The target was the phage gp6-like head-tail connector protein from Clostridium.

Target sequence: MTTTVPEGILEMIKAYLHITWEDANTELNLIDAIESSVAYLQGIAGVSAIDFEVNRLARDLLKDRCRYINSQALEVFEKNFASELMSLHIQSLVDSQPDVVEV

Starting binder: SEESEEERRRRRRRLLRNRRIMANIFEKLIRNVYEGRFPGEDREIDYEIMKSEVRKNFGEYFSDEELEEIFEEAERRYRRQ

This is the structural model for those sequences.
């Protein structure tokens, strides 16, 4: 099992998608969707890592991107979530600014 | 065990009221939209979304007129390269 997906994230996504049964192929496909979505969102934010336990906007986007992948609707995800993706980028840019000391 | 969230919120407010920093942020946003960093279907639509989100994120610190002035300056900087 590849372990680049935090354990809590996998359980959260399963719950969100109402996946109550387990087979290896379904779980592997979900892990791939999560890994793809994490990389995508980190690219949008312009950071190497997002803490999905703390960043609610990013966590909600991860859940929704996985849902779109799972329903074979990924091609419209960016259009439907364009505002949220832009907000994620803006917040990350602000957070990345160095402190300014004014005298 | 300190109140780091409150300190982070205070620092963010100080940063956002600095117009020089805001112009730099807006220029980077404009660059990212026009250079395809946001995978929208239409650059013009992405640009309008960017302006709307900027108003949501920064309207507490600047009037709409001030935000438009900062956007126009950032656009001029981007076009000059």
């Amino acid at each position: 099992m590849t372990t680049t997906v935090p354990e809590g994230i996998l359980e959260m996504i399963k719950a969100y998608l109402h996946i109550t049964w387990e087979d290896a192929n379904t779980e592997l496909n979900l892990i791939d969707a999560i890994e793809s979505s994490v990389a995508y969102l980190q690219g949008i934010a312009g950071v190497s890592a997002i803490d999905f336990e703390v960043n609610r906007l990013a966590r909600d986007l991860l859940k929704d991107r996985c849902r779109y992948i799972n329903s074979q609707a990924l091609e419209v995800f960016e259009k439907n979530f364009a505002s949220e993706l832009m907000s994620l980028h803006i917040q990350s840019l602000v957070d990345s600014q160095p402190d300014v000391v004014e005298v | 065990s300190e109140e780091s969230e409150e300190e982070r919120r205070r620092r963010r407010r100080r940063l956002l009221r600095n117009r020089r920093i805001m112009a730099n942020i807006f220029e980077k946003l404009i660059r990212n939209v026009y250079e395809g960093r946001f995978p929208g279907e239409d650059r013009e639509i992405d640009y309008e979304i960017m302006k709307s989100e900027v108003r949501k994120n920064f309207g507490e610190y600047f009037s709409d007129e001030e935000l438009e002035e900062i956007f126009e300056e950032a656009e001029r900087r981007y076009r000059r390269q």

All structures here were modeled, and every effect on binding is a prediction drawn from them rather than a measurement.

The first mutant, E53T, had a predicted affinity that was essentially unaltered. In the binder's third helix, glutamate had rested against target S83 and M86. Threonine hydrogen-bonded to S83 and touched M86, S87 and I90, but binder N57 lost I90, perhaps offsetting the gain. The starting design remained the running best.

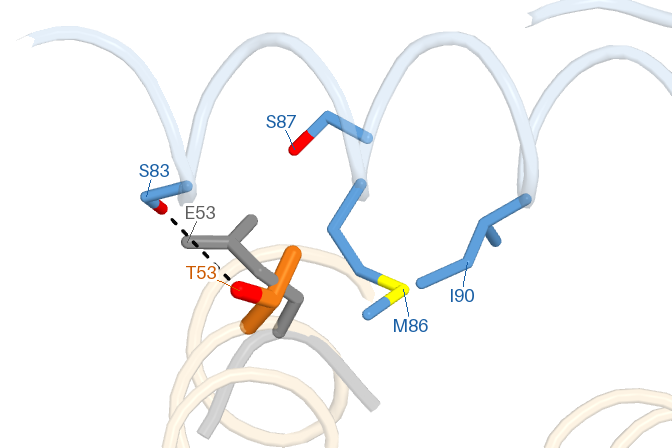
E53T is shown with target S83, M86, S87 and I90, with the old side chain gray, the new one orange and target residues blue. The close-ups each come from a single predicted structure, whose polar contacts are dashed; only those that persist from model to model count as bonds in the text.

With K28R, binding was likely to be comparable. Both lysine and arginine have long aliphatic stems, and either one lay against target L93 from the second helix. The swap was not kept.

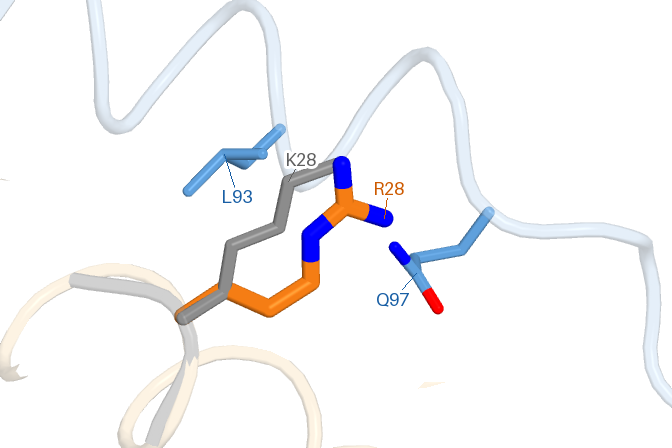
K28R is shown with target L93 and Q97.

Our model estimated that I25V boosted binding, and this mutant became the running best. Valine, one methyl group smaller, preserved the second helix's contacts with target L93, V94 and Q97. In the binder's first helix, R11 gained a hydrogen bond to the backbone of target D95, R12 formed a salt bridge with D95, and L15 reached Q97. The smaller side chain may have let that helix settle closer.

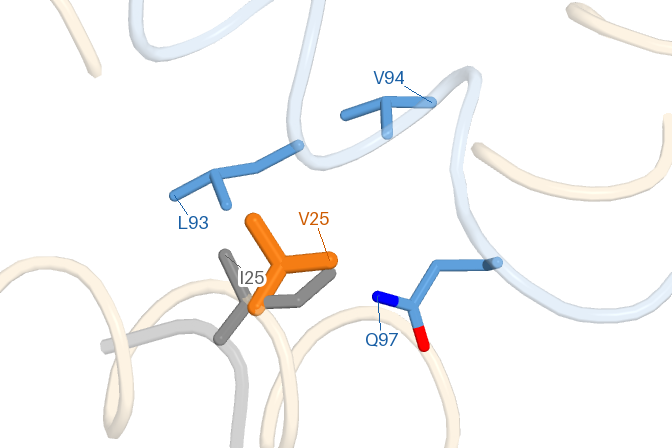
I25V is shown with target L93, V94 and Q97.

In silico, D46E left affinity about the same. Either acid only grazed target M86 from the third helix, so the extra methylene apparently offered little, while binder L15 lost contact with target D99. The swap was set aside.

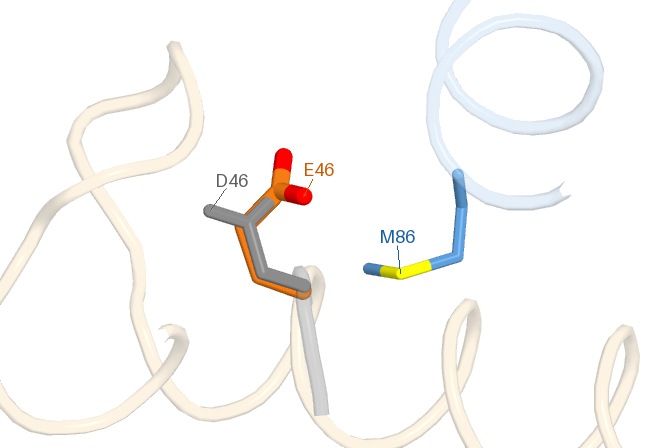
D46E is shown with target M86.

For L15F+I21R+D46A, predicted affinity was again unaltered. Binder F15 kept target V94 and Q97 and exchanged D99 for V100. R21, in the second helix, kept V100 but lost Q97, and A46 remained marginal to M86. Binder R11 and R14 also lost hydrogen bonds to the target backbone. Individual effects could not be separated, and the running best stood.

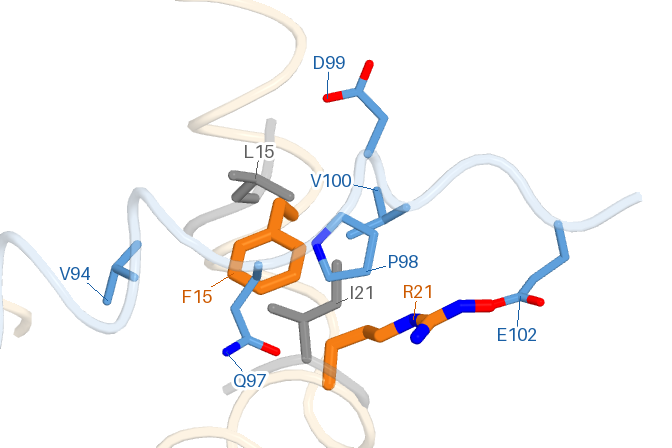
L15F and I21R are shown with target V94, Q97, P98, D99, V100 and E102.

With R12W, binding was likely to be far better, and the swap was carried forward. Arginine had formed a salt bridge with target D95. Tryptophan hydrogen-bonded to the same aspartate while lying against Q91 and V94. An indole offers both an NH donor and a broad nonpolar face, which probably suited this mixed surface. Binder R8 and R11 took over the charge pairing with D95, and V54 reached target I90, although R11 gave up its bonds to Q97 and D99.

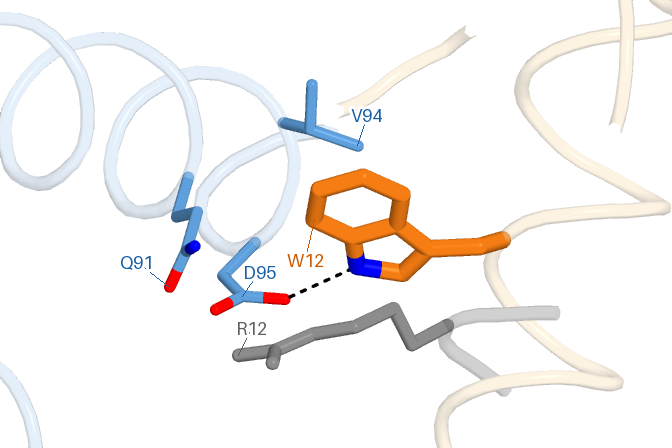
R12W is shown with target Q91, V94 and D95.

The model estimated that R11Q+W12Y+L29Y greatly diminished binding. Neutral Q11 could not form a salt bridge with target D95 and only brushed D99. Y12 kept V94 and the hydrogen bond to D95 but lost Q91. In the second helix, Y29 held I90 and traded L93 for M86 and H89. Binder R8 also lost D95, while I49 and V54 lost target A82 and I90. Weaker charge pairing and disturbed packing were both plausible causes, and the running best was retained.

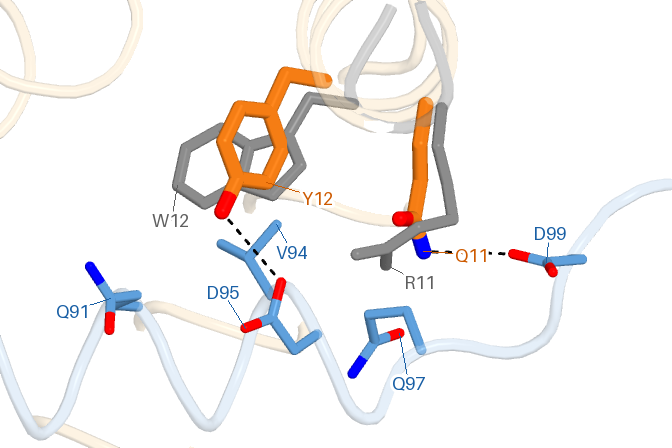
W12Y and R11Q are shown with target Q91, V94, D95, Q97 and D99.

In silico, R37L+F38L+P39G raised affinity, giving a new running best. These swaps lay in the loop after the binder's second helix. R37 had made no lasting contact, whereas L37 met target I44, M86 and H89. L38 kept L85 and M86, gave up H89 and added E78 and A82. G39 replaced proline's contacts with I44 and E78 by a backbone hydrogen bond to E78. Binder N32 and V33 also settled against H89 and M86, respectively. A more flexible loop bearing leucines may have fitted this largely nonpolar patch better, though no swap was tested alone.

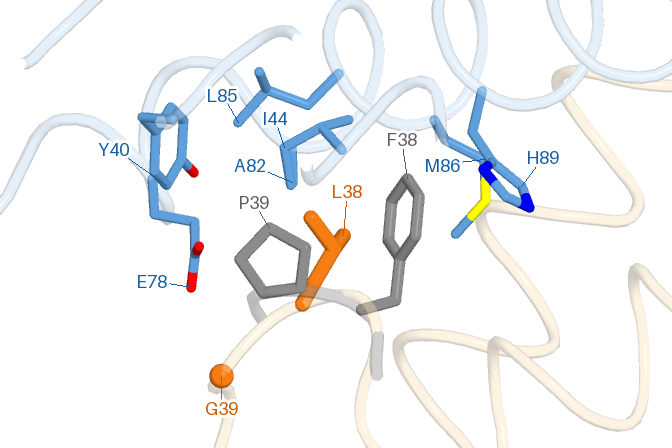
F38L and P39G are shown with target Y40, I44, E78, A82, L85, M86 and H89.

For R11Y+D46E+I49T, predicted affinity was compromised. Y11 hydrogen-bonded to the backbone of target Q97 but lost arginine's contacts with D95 and D99. E46 now lay against M86, while the smaller, more polar T49 only skimmed the A82 and M86 surface that isoleucine had covered. Binder R8 and E53 gained contacts, but L38 lost target M86 and V54 lost I90. Since D46E had earlier been neutral, the other swaps were likelier causes. None was kept.

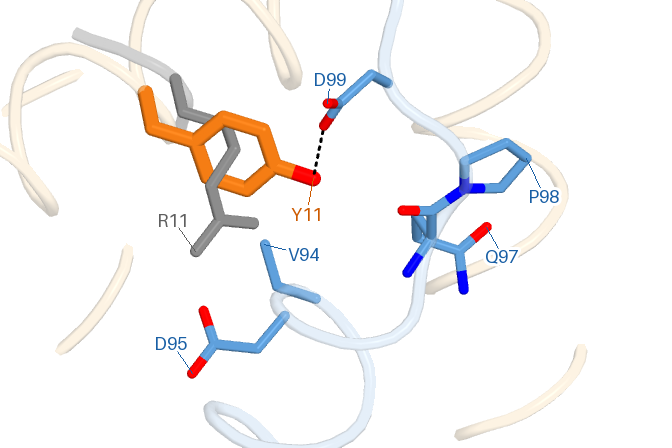
R11Y is shown with target V94, D95, Q97, P98 and D99.

With I45E, binding was expected to be comparable. Neither side chain at this third-helix position engaged the target consistently, which probably explained why a new charge mattered little. The running best was unchanged.

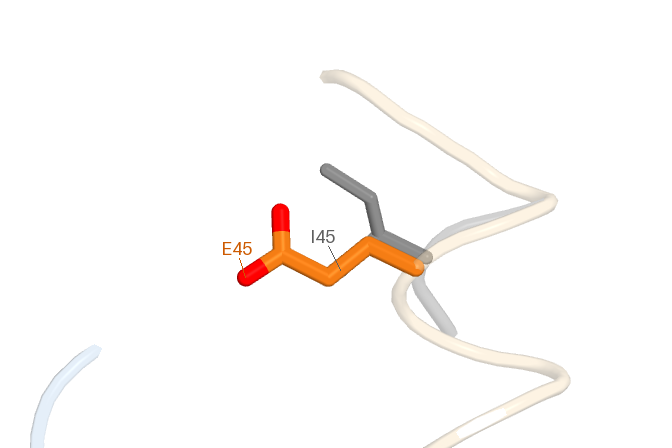
I45E is shown, with no target residue close enough to be drawn.

Our model estimated that N24A+N32W+V54L sharply diminished binding. In the second helix, A24 removed a hydrogen bond to target Q97, and W32 removed one to H89 while spreading across I44, M86 and H89. L54 touched I90, as valine had. Binder L37 lost I44 and H89, and I49 lost M86. Tryptophan may have crowded the loop leucine out of its site, but its effect was not isolated. The mutant was discarded.

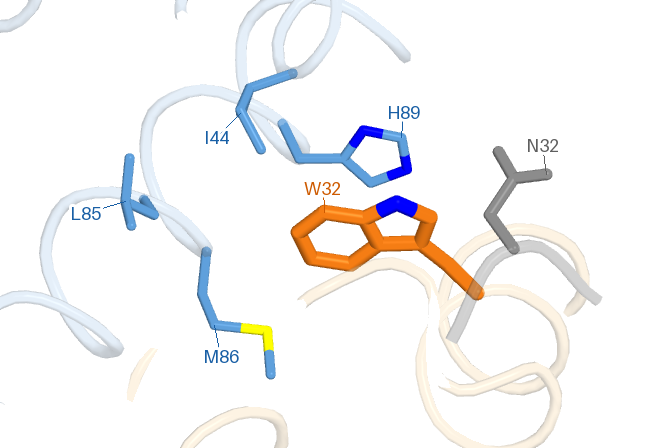
N32W is shown with target I44, L85, M86 and H89.

In silico, N32S did not appreciably alter affinity. Serine both touched and hydrogen-bonded to target H89, as asparagine had, suggesting that either small polar residue could serve. The running best kept asparagine.

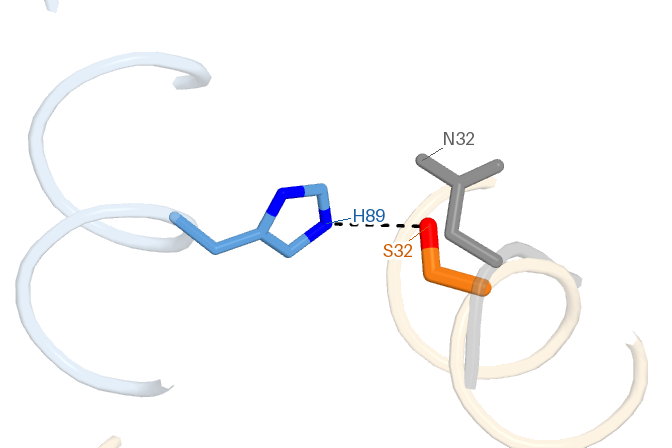
N32S is shown with target H89.

For S52R, predicted affinity was essentially unaltered. Serine had no persistent target contact, while arginine reached from the third helix to hydrogen-bond with target S83. Binder R14 and E53 gained hydrogen bonds to the V100 backbone and S87, and R11 lost its bond to the D95 backbone. Such bonds may barely repay the cost of displacing water. The swap was not adopted.

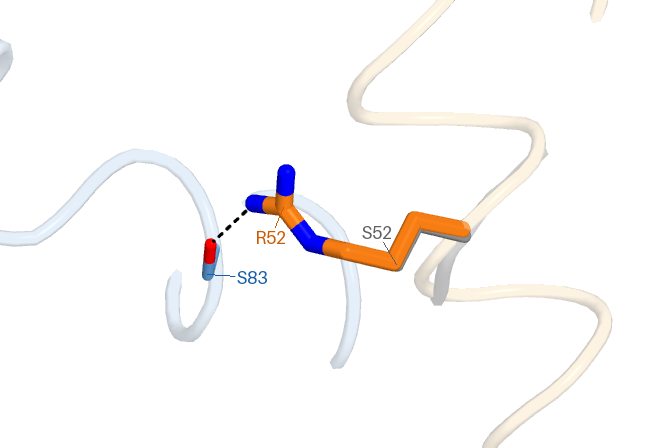
S52R is shown with target S83.

With L15W, binding was likely to be poorer. Leucine had touched target Q97, and tryptophan added V94 and V100, so the contacts did not explain the decline. Leucine stayed in the running best.

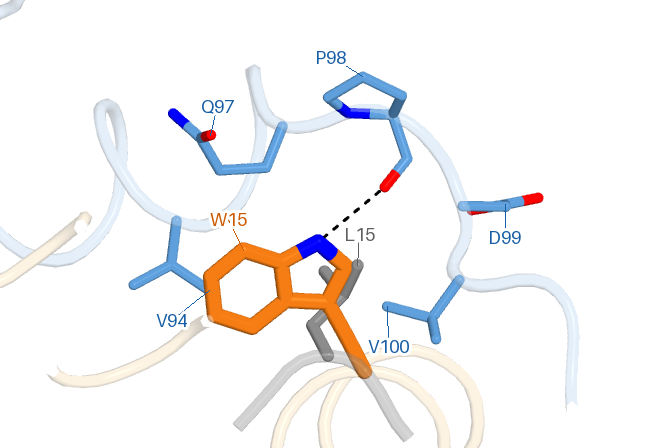
L15W is shown with target V94, Q97, P98, D99 and V100.

The model estimated that L16I diminished binding. Leucine had reached target V94 from the first helix, but isoleucine no longer held that contact, and binder V54 lost target I90. Branching nearer the backbone probably gave the wrong shape despite an equal volume. The swap was dropped.

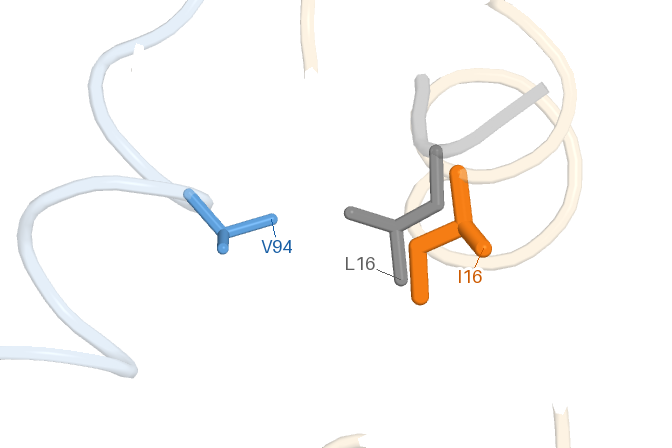
L16I is shown with target V94.

In silico, M50Q lowered affinity greatly. Glutamine still met target M86 from the third helix, but binder V33 lost M86 and L37 lost both I44 and M86. Gains elsewhere, by binder R14, L15 and V25, evidently did not compensate. A polar amide probably disrupted the nonpolar cluster around the target methionine, and the swap was not kept.

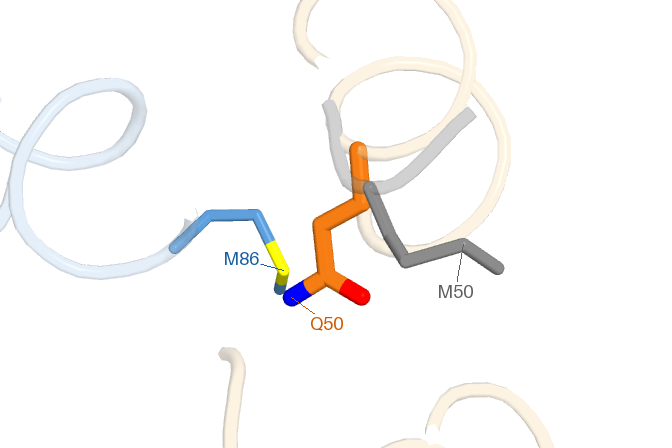
M50Q is shown with target M86.

The best design overall carried R12W+I25V+R37L+F38L+P39G. It was predicted to bind far better than the starting design, with a confidently modeled interface.

Final binder: SEESEEERRRRWRRLLRNRRIMANVFEKLIRNVYEGLLGGEDREIDYEIMKSEVRKNFGEYFSDEELEEIFEEAERRYRRQ

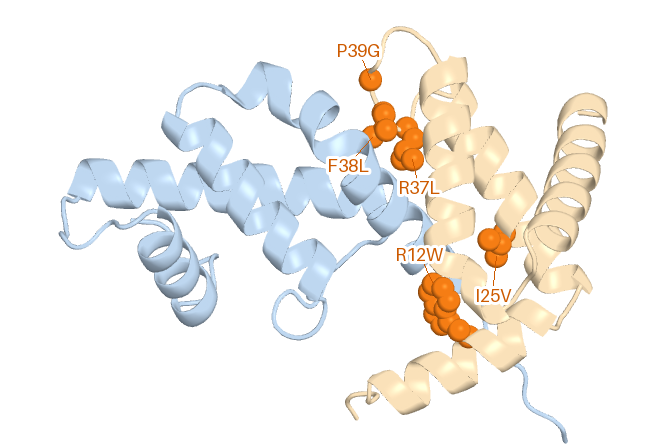
The whole final complex is shown with the target pale blue, the binder pale orange and side chains that differ from the start as orange spheres.

The predictions favored nonpolar coverage along the target helix bearing M86, I90, L93 and V94. Around target M86, they favored methionine at binder position 50, together with V33, I49 and the L37, L38 and G39 loop. Binder L29, V54 and F58 covered I90, a compact valine at 25 suited L93, and leucine at 16 reached V94. Near target D95, the preferred arrangement was tryptophan at 12, supported by arginines at 8 and 11, while target H89 accepted a small hydrogen-bonding partner at 32.

The modeled results argued against glutamine at binder position 50, isoleucine at 16 and tryptophan at 15. Less certainly, because these swaps came in groups, they discouraged removing the charge at 11, weakening the packing at 49 or adding bulk at 29 and 32. The swaps tried singly at 28, 45, 46, 52 and 53 offered little predicted benefit, even when they added hydrogen bonds.